Side-chain replacements in a nanobody against a carboxymuconolactone decarboxylase-like protein

A proline, flanked by a tyrosine and a phenylalanine, sits in a loop at a site otherwise rich in acidic residues. The target is a carboxymuconolactone decarboxylase-like domain-containing protein from the Bacteroidota/Chlorobiota group, and the binder is a 121-residue nanobody. Nothing here is measured: structures and outcomes alike are computed predictions.

Target sequence: MPESFAEHQERVREMAREKYPFIPNQIRVLNEHSPAAAETYIATMNAIEDGELAPHEREAVILAISRYNDCHYCARTHAFLGSEAGLSNDAIEAIHRGGLPEEPRLRALVQATRILLDKRGWLDREDIETLDRRSVSRTDLYEINVLIGLKIFSNYVNHVARTEVDEPITQAPNIQEMWPVVGKMKWQGEGEAPKTTYR

Starting binder: EVQLVESGGGVVQPGGSLRLSCAASGFTFSDHWMSWVRQAPGKGPEWVSYIQRIYGKTRYADSVKGRFTISRDNSKNTLYLQMNSLRPEDTALYYCAKPYQLGGIRLGLLSSQGTLVTVSS

Predicted structure:
Amino acid sequence: MPESFAEHQERVREMAREKYPFIPNQIRVLNEHSPAAAETYIATMNAIEDGELAPHEREAVILAISRYNDCHYCARTHAFLGSEAGLSNDAIEAIHRGGLPEEPRLRALVQATRILLDKRGWLDREDIETLDRRSVSRTDLYEINVLIGLKIFSNYVNHVARTEVDEPITQAPNIQEMWPVVGKMKWQGEGEAPKTTYR
Amino acid sequence: EVQLVESGGGVVQPGGSLRLSCAASGFTFSDHWMSWVRQAPGKGPEWVSYIQRIYGKTRYADSVKGRFTISRDNSKNTLYLQMNSLRPEDTALYYCAKPYQLGGIRLGLLSSQGTLVTVSS
């Protein structure tokens, strides 16, 4: 018997329970309308987690993307997950303000992320050489691009759904500590305006 | 329910060694990346090391590279951190992490606080 829509939704819930301590609101809103889309997010994240970027490096990249796209769900959720992965409060807050972390590797990865977003991937020779001098490899660039694609997908879903941040995350002590910064982001980029990327 | 319980911390002199353990339960241990994170007094968290699910590749923060070794024993659901040539700046609360843990679960809402390593003369 072919899998039904409802059976597909339940299989996605099992995938989420295996990966997360609770089913995140982002997965719930995806799964409500498209278990295929929800499955795509989980499967892609599982795959890229086997890449070369360390967990805290990946979180810094995700924060930069999510701030760039003004997704307050992802920016706040990944402030928490970044802290869990070992990003310092200073690094998280700097990325939230549109700045750069001080640690050289994270700084370079965030710079690479923003250049890729600004140029829609059209890096010229000077860009590539500069990033290589900062130890951002071709492998790093490709994995950042996977994250850009995946987070544009989820950032835009969260915009459409107006996804609320999960209560356990909003009440986490580390998020409460950073709230003067991470809590200021508003829907549609109120506050700091997003960069114009198409000139 | 996911549980991560750290042990093996203590007080050592500079240049000493410690081996930390993290006992895991409530999930399929071999399916996940595992990390060590530390937090020095008055500071934010700092990533220390992780071990990949596949290929067995390990990564280290520059501050510990060459001195610390992460390993795992999937048959015992246990993650390890061997710390050699310890320095006073390694003093911190150490905890293991499974990606996507909530702070409470990682630290244990009622029981797990990490394991304290103090390096002093």
């Amino acid at each position: 018997m072919p899998e039904s829509f409802a059976e597909h939704q339940e299989r996605v819930r099992e995938m989420a329970r295996e990966k997360y301590p609770f089913i995140p609101n982002q997965i719930r809103v995806l799964n409500e309308h498209s278990p295929a889309a929800a499955e795509t997010y989980i499967a892609t994240m599982n795959a890229i987690e086997d890449g070369e970027l360390a967990p805290h490096e990946r979180e810094a990249v995700i924060l930069a993307i999510s701030r760039y796209n003004d997704c307050h769900y992802c920016a706040r959720t990944h402030a928490f997950l970044g802290s869990e992965a070992g990003l310092s409060n200073d690094a998280i807050e700097a990325i939230h303000r549109g700045g750069l972390p001080e640690e050289p590797r994270l700084r370079a990865l965030v710079q690479a992320t923003r250049i890729l977003l600004d140029k829609r991937g059209w890096l010229d020779r000077e860009d590539i050489e500069t990033l290589d001098r900062r130890s951002v490899s071709r492998t790093d660039l490709y994995e950042i691009n996977v994250l850009i694609g995946l987070k544009i997908f989820s950032n835009y879903v969260n915009h459409v759904a107006r996804t609320e941040v999960d209560e356990p995350i909003t009440q986490a002590p580390n998020i409460q500590e950073m709230w003067p910064v991470v809590g200021k982001m508003k829907w549609q980029g109120e506050g700091e305006a997003p960069k114009t990327t198409y000139r | 329910e996911v549980q991560l319980v750290e042990s093996g911390g203590g007080v050592v002199q500079p240049g000493g060694s410690l081996r930390l353990s993290c006992a895991a339960s409530g999930f399929t241990f071999s399916d996940h990346w595992m990390s060590w994170v530390r937090q020095a007094p008055g500071k934010g968290p700092e990533w220390v090391s992780y071990i990949q699910r596949i290929y067995g590749k390990t990564r280290y923060a520059d501050s510990v590279k060459g001195r610390f070794t992460i390993s795992r024993d999937n048959s015992k659901n246990t993650l390890y951190l061997q710390m050699n040539s310890l320095r006073p700046e390694d003093t911190a609360l150490y905890y293991c992490a499974k990606p996507y843990q909530l702070g409470g679960i990682r630290l244990g809402l009622l029981s797990s606080q990490g394991t304290l390593v103090t390096v002093s003369s």

Numbering runs sequentially along each chain, with no antibody scheme. Initially, the binder's framework residue W47 rests on target H56 and G86, its CDR2 loop faces target D50 to E57, and its CDR3 loop lies between target K19 to F22 and the helix bearing target F80, L81 and E84. Each candidate is built on and compared with the reference, the best design so far, beginning with this one.

For the binder carrying R53->K/R59->N, the predicted association with the target is disfavored relative to the reference. Binder K53 preserves the salt bridge to target D50, but N59 loses arginine's salt bridge to target E57 and its hydrogen bond to the target E52 backbone. The shorter side chain at 59 is the likelier cause, and neither replacement is kept.

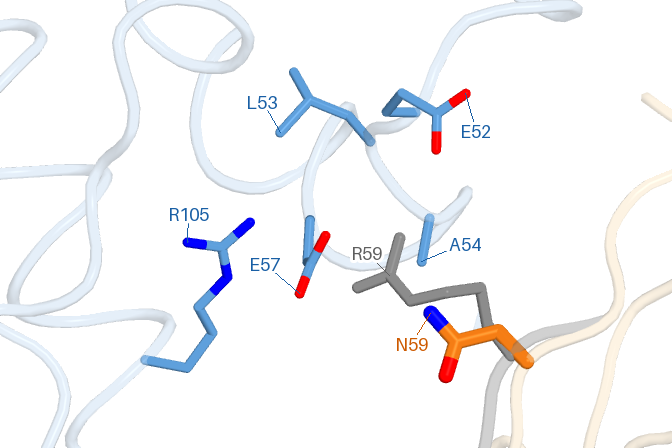
R59->N near target E52, E57 and R105, with the old side chain gray, the new one orange and target residues blue. Dashes in these pictures mark polar contacts in a single prediction; the discussion ignores those that don't recur across predictions.

As for S35->N/K57->S, the binder is predicted to end up binding far worse, and the reference stands. Binder S35 only grazes target P55, whereas K57 in CDR2 lies against target E52 and pairs with its charge. Losing that pairing may matter, but the candidate has no reliable placement from which to judge either replacement.

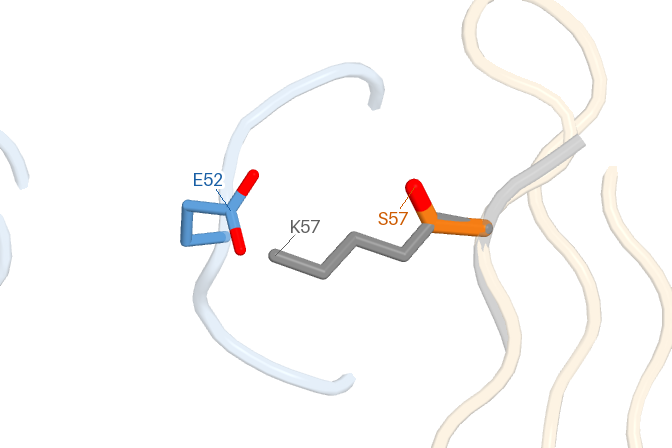
K57->S beside target E52, with the candidate overlaid on the reference pose.

The computed outcome of R53->Y/R106->K is a strongly destabilized complex with no dependable geometry, so the pair is dropped. Tyrosine cannot reproduce the salt bridge from binder R53 to target D50. Lysine at 106 retains the charge of a CDR3 residue that only brushes target E84, and looks like the milder change.

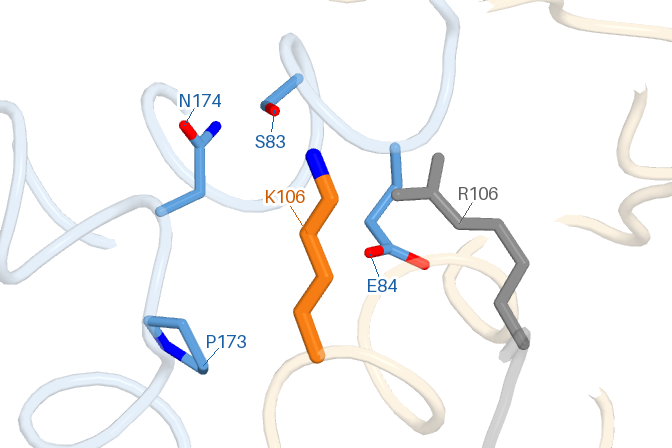
R106->K near target S83, E84, P173 and N174, overlaid on the reference pose.

With R53->Y/G103->K, the modelled association is heavily disfavored, and the reference is unchanged. Binder G103 makes a backbone hydrogen bond to target E84, whose fate is unknown because the candidate finds no convincing pose. Suspicion falls on the recurring tyrosine, although the lysine may contribute.

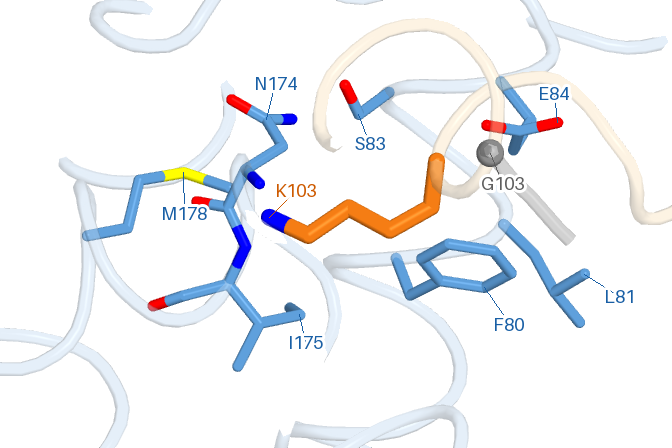
G103->K near target F80, E84 and N174, overlaid on the reference pose.

As for I54->K/Q101->E, the binder is expected to bind about as well as before. Binder I54 sits against target D50, which K54 hardly reaches, while position 101 goes from no lasting contact to a glancing one with target E84. Opposite charges at binder 54 and target 50 produce no salt bridge here. Neither replacement carries forward.

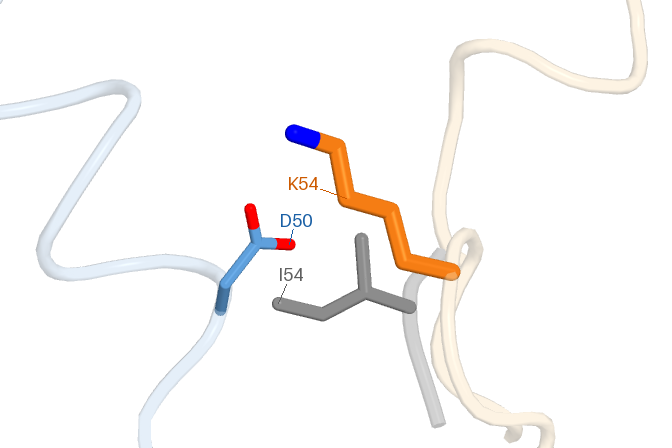
I54->K beside target D50.

The predicted outcome of R53->A/R59->K is a complex of essentially unchanged stability, and the reference stays. The salt bridges to target D50 and E57 disappear, but binder K59 still hydrogen-bonds to the target E52 backbone and avoids arginine's close approach to target R105. Either those bridges add little, or relief of charge repulsion offsets their loss.

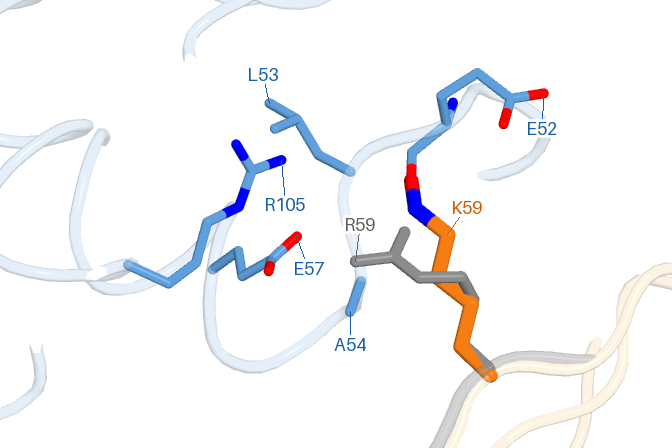
R59->K near target E52, E57 and R105.

For the binder carrying L102->N, the computed association is disfavored relative to the reference. Leucine at this CDR3 position nestles against target F22 and F80, whereas asparagine holds no persistent contact. A small polar amide seems a poor partner for these aromatic rings, and leucine is retained.

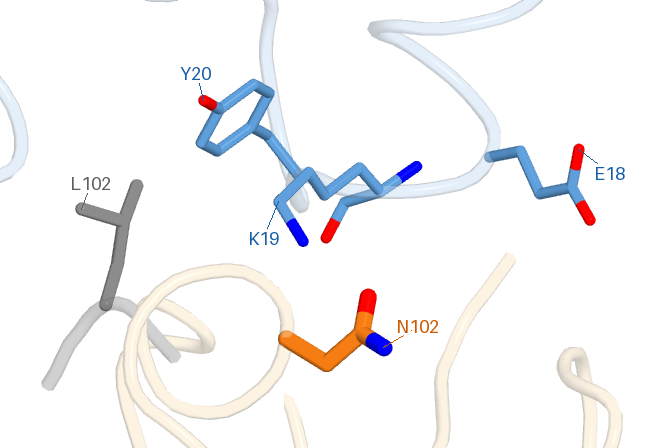
L102->N with target E18, K19 and Y20, the old binder superimposed on the new pose.

As for Y100->R, the binder ends up binding far worse in the prediction, with no well-defined pose. Binder Y100 lies against target K19, Y20, E49 and L81 and hydrogen-bonds to that glutamate. A flexible, charged chain apparently cannot stand in for a ring on this partly hydrophobic surface. The replacement is discarded.

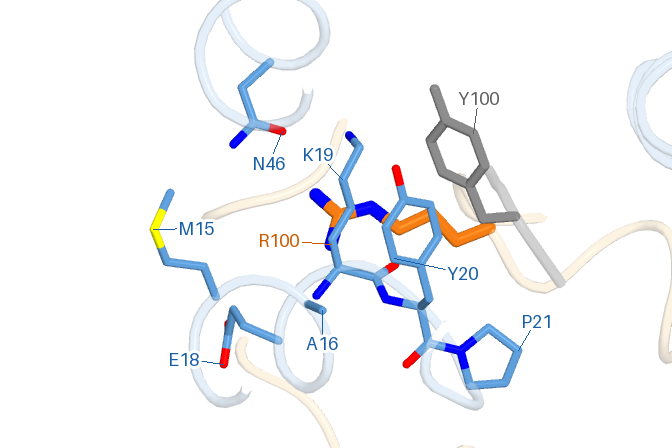
Y100->R near target E18, K19, Y20 and P21, overlaid on the reference pose.

The modelled outcome of T28->Y/R53->Y is a severely destabilized complex of uncertain arrangement, and the reference holds. Binder T28 in CDR1 has no regular target partner. Every candidate with Y53 has fared badly while the one with A53 held level, which suggests that a bulky ring near target D50 costs more than the lost charge. The tyrosine is never tested alone, however.

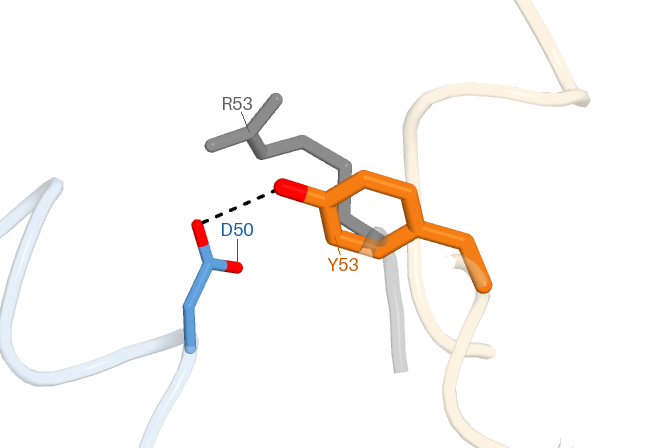
R53->Y beside target D50.

With T28->H/Y100->L, the predicted association is strongly disfavored, and the pair is set aside. The candidate cannot be placed with confidence. Since binder T28 makes no lasting contact, position 100 is the more plausible cause: leucine is hydrophobic but lacks the broad, flat face that tyrosine offers target Y20 and L81.

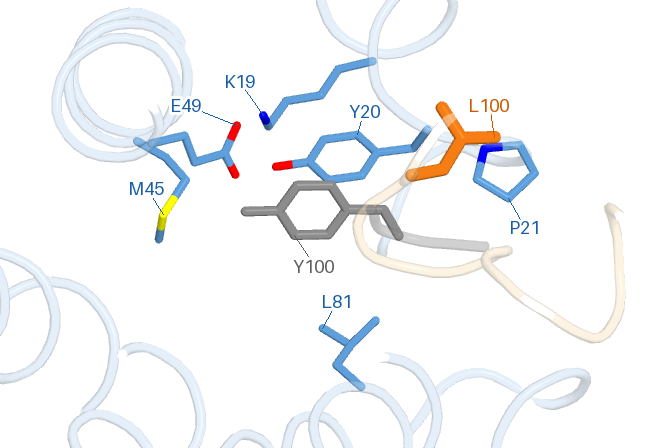
Y100->L among target K19, Y20, P21, E49 and L81.

As for G103->L/G104->R, the binder is predicted to bind better, and this candidate becomes the reference. Binder position 103 trades its backbone hydrogen bond to target E84 for packing against target F22, F80, P168 and I169. Binder position 104, previously unengaged, now lies on target P21 and hydrogen-bonds to the target K19 backbone.

The pose shifts as well. Binder Y100 leaves target K19 and E49 for P21, and the backbones of binder Y100 and Q101 take up target E84. Covering the hydrophobic patch probably helps, though the credit belongs to the pair.

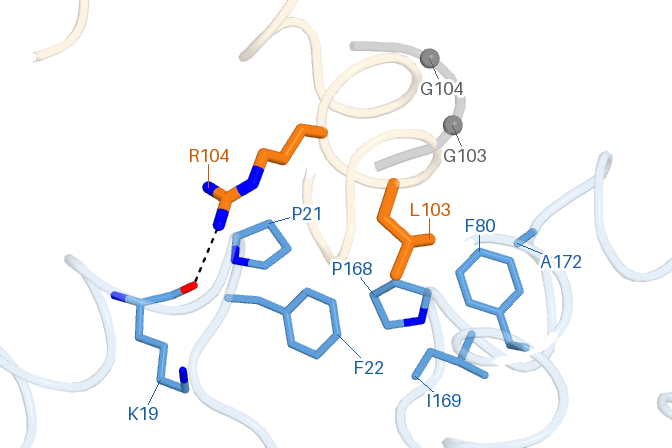
G103->L/G104->R with target K19, P21, F22, F80, P168 and I169, the old binder superimposed on the new pose.

The computed outcome of R53->K/R104->L is a less stable complex, so both arginines stay. Binder K53 again pairs with target D50. In a shifted pose, binder L104 touches target P21 and F22 but loses the hydrogen bond to target K19. Binder R59 also releases the target E52 backbone, and binder D31 nears the like charge of target E18. The added nonpolar contact seems not to repay these changes, although K53 may share the blame.

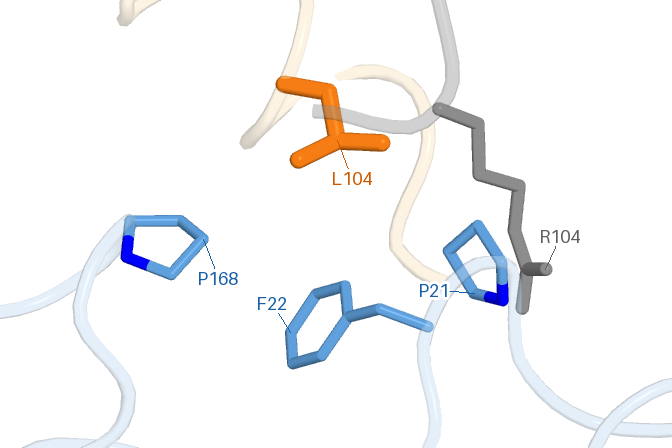
R104->L with target P21, F22 and P168, the old binder superimposed on the new pose.

For the binder carrying F29->I, the predicted association is favored over the reference, and the replacement is adopted. Neither phenylalanine nor isoleucine at this CDR1 position keeps contact with the target, so the contacts do not explain the gain.

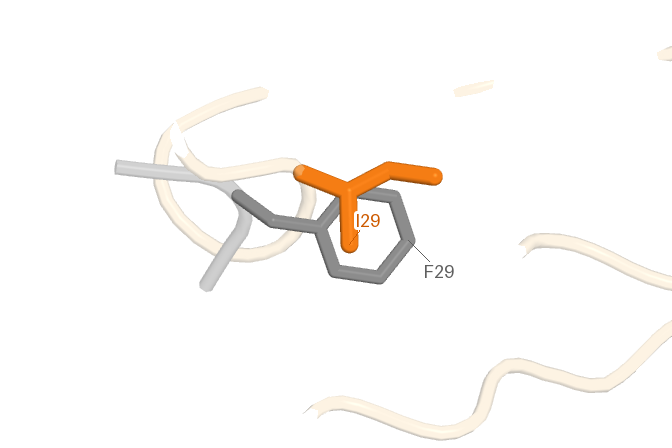
F29->I, with no target residue near enough to draw.

As for L103->R/R104->L, the binder is expected to end up binding worse, and the candidate is dropped. Binder position 103 gives up target P21, F22, F80, P168 and I169 for a backbone hydrogen bond to target E84. Binder position 104 moves from target K19 and P21 to E84 and N174, and binder Y100 returns to target K19 and E49. This shifted pose recalls the starting contacts, perhaps because a charge at 103 suits the hydrophobic patch poorly.

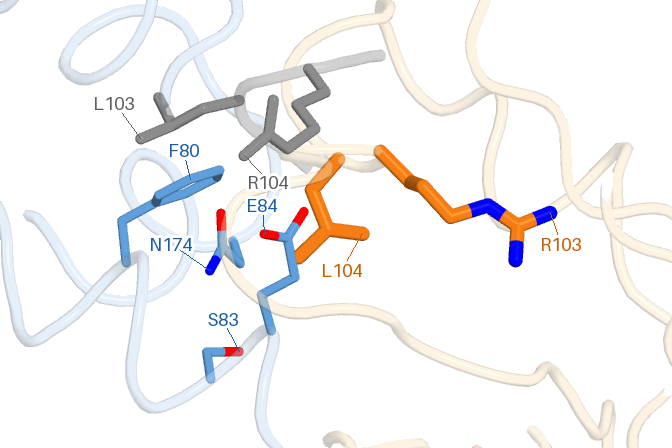
L103->R/R104->L with target F80, S83, E84 and N174, the old binder superimposed on the new pose.

The predicted outcome of I54->K/G108->L is a greatly destabilized complex, and neither replacement is kept. Binder K54 again only skims target D50, and position 108 has no stable contact before or after. Although binder W33 gains contacts with target E49 and A54, binder Y100 and Q101 lose their backbone bonds to target E84. K54 was tolerated in an earlier pair, so CDR3 may need the flexibility of glycine at 108.

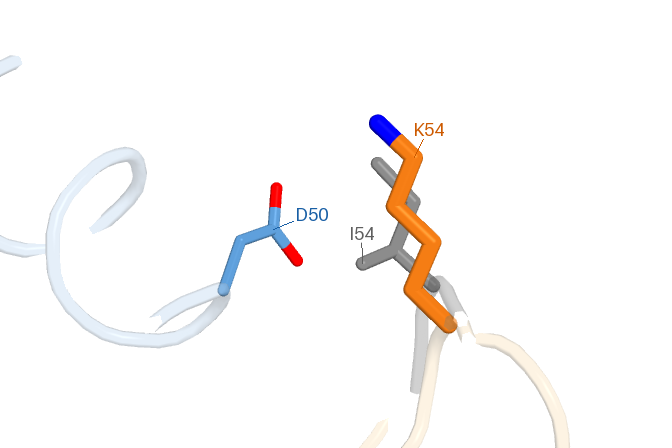
I54->K next to target D50.

With Y100->W/G108->L, the modelled association is disfavored, and the reference remains. Binder W100 keeps tyrosine's contacts with target Y20, P21, L81 and E84 and adds target F22 and T77, while binder L108 stays unengaged. Along the loop, binder L107 gains target P168, but binder L103, R104 and L109 let go of target I169, K19 and P21, respectively. Either replacement could be disturbing CDR3.

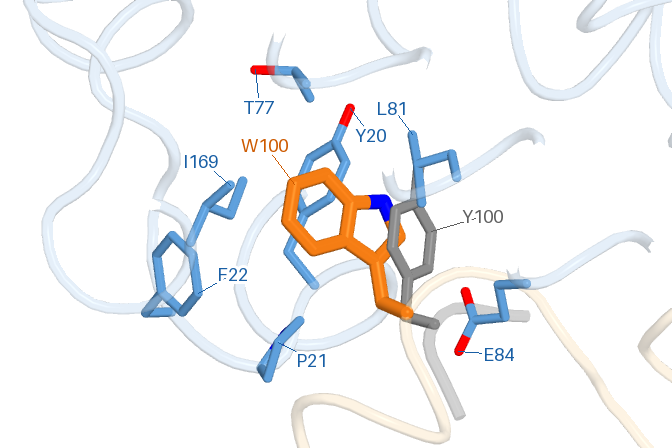
Y100->W among target Y20, P21, F22, T77 and L81.

As for Q52->T, the binder ends up with far worse predicted binding, so glutamine stays. Binder Q52 hydrogen-bonds to the backbone of target D50 and G51, whereas threonine merely grazes target P55 and is probably too short to make those bonds. The pose shifts and the losses extend to the framework: binder W47 gains target A85 but loses target H56 and its backbone bond to target G86, and binder P45 leaves target S83.

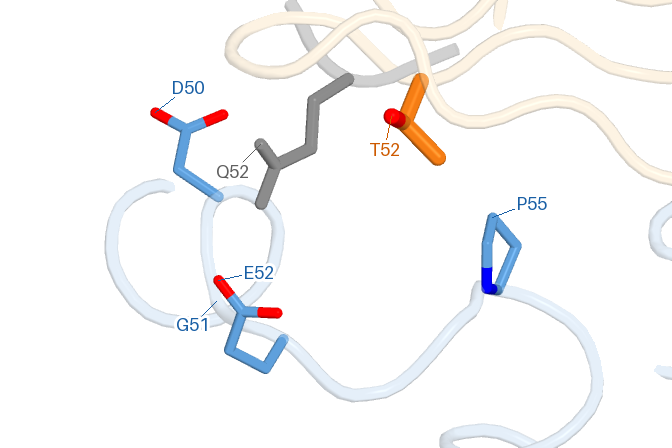
Q52->T near target D50, G51, E52 and P55.

The computed outcome of W33->G/Y100->W is a more stable complex, and both replacements enter the reference. Binder position 33 gives up its packing against target P55. Binder W100 retains target Y20, P21 and L81 and the backbone bond to target E84, and its larger ring also reaches target F22, T77 and I169. That broader fit plausibly helps, but it cannot be separated from the removal of bulk at 33.

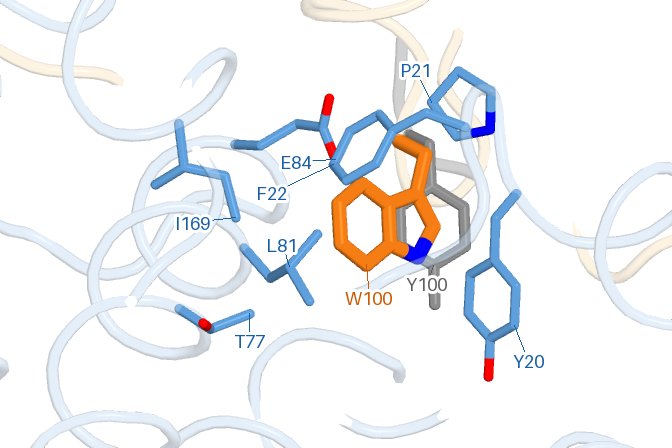
Y100->W among target Y20, P21, F22, T77, L81 and I169.

This candidate is the best overall, carrying F29->I/W33->G/Y100->W/G103->L/G104->R. It is predicted to bind far better than the start, with a confidently modelled interface.

Final binder: EVQLVESGGGVVQPGGSLRLSCAASGFTISDHGMSWVRQAPGKGPEWVSYIQRIYGKTRYADSVKGRFTISRDNSKNTLYLQMNSLRPEDTALYYCAKPWQLLRIRLGLLSSQGTLVTVSS

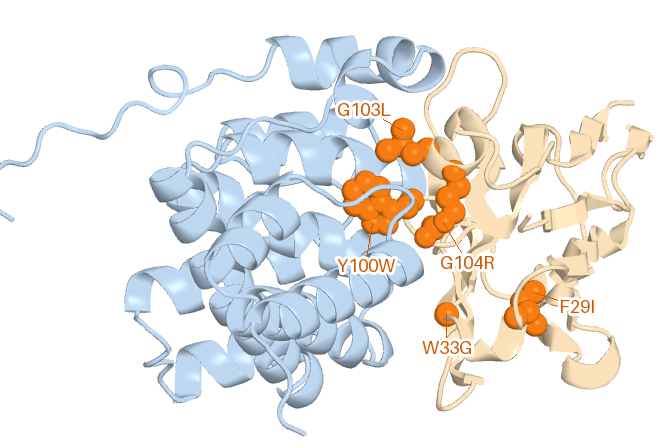
The whole final complex, with the target pale blue, the binder pale orange and side chains that differ from the start as orange spheres.

The predictions favor a binder whose CDR3 covers the hydrophobic surface around target P21, F22, F80 and L81. That means an aromatic ring at binder 100, best seen as tryptophan together with glycine at 33, and leucines at 102 and 103. Polar bonds frame this packing: binder R104 reaches the target K19 backbone, and the backbone of binder 100 to 102 holds target E84. Isoleucine at binder 29 is favored without any direct contact.

On the acidic side, the predictions favor binder side chains long enough to reach the target backbone, with glutamine at 52 and arginine or lysine at 59. The salt bridges from binder 53 and 59 appear dispensable, while binder K57 on target E52 seems worth keeping, as does the untested framework contact from binder W47 to target G86. The clearest things to avoid in the binder are threonine at 52, arginine at 100 and asparagine at 102. Paired replacements also argue, less directly, against tyrosine at 53, asparagine at 59, a positive charge at 103, and leucine at 100, 104 or 108.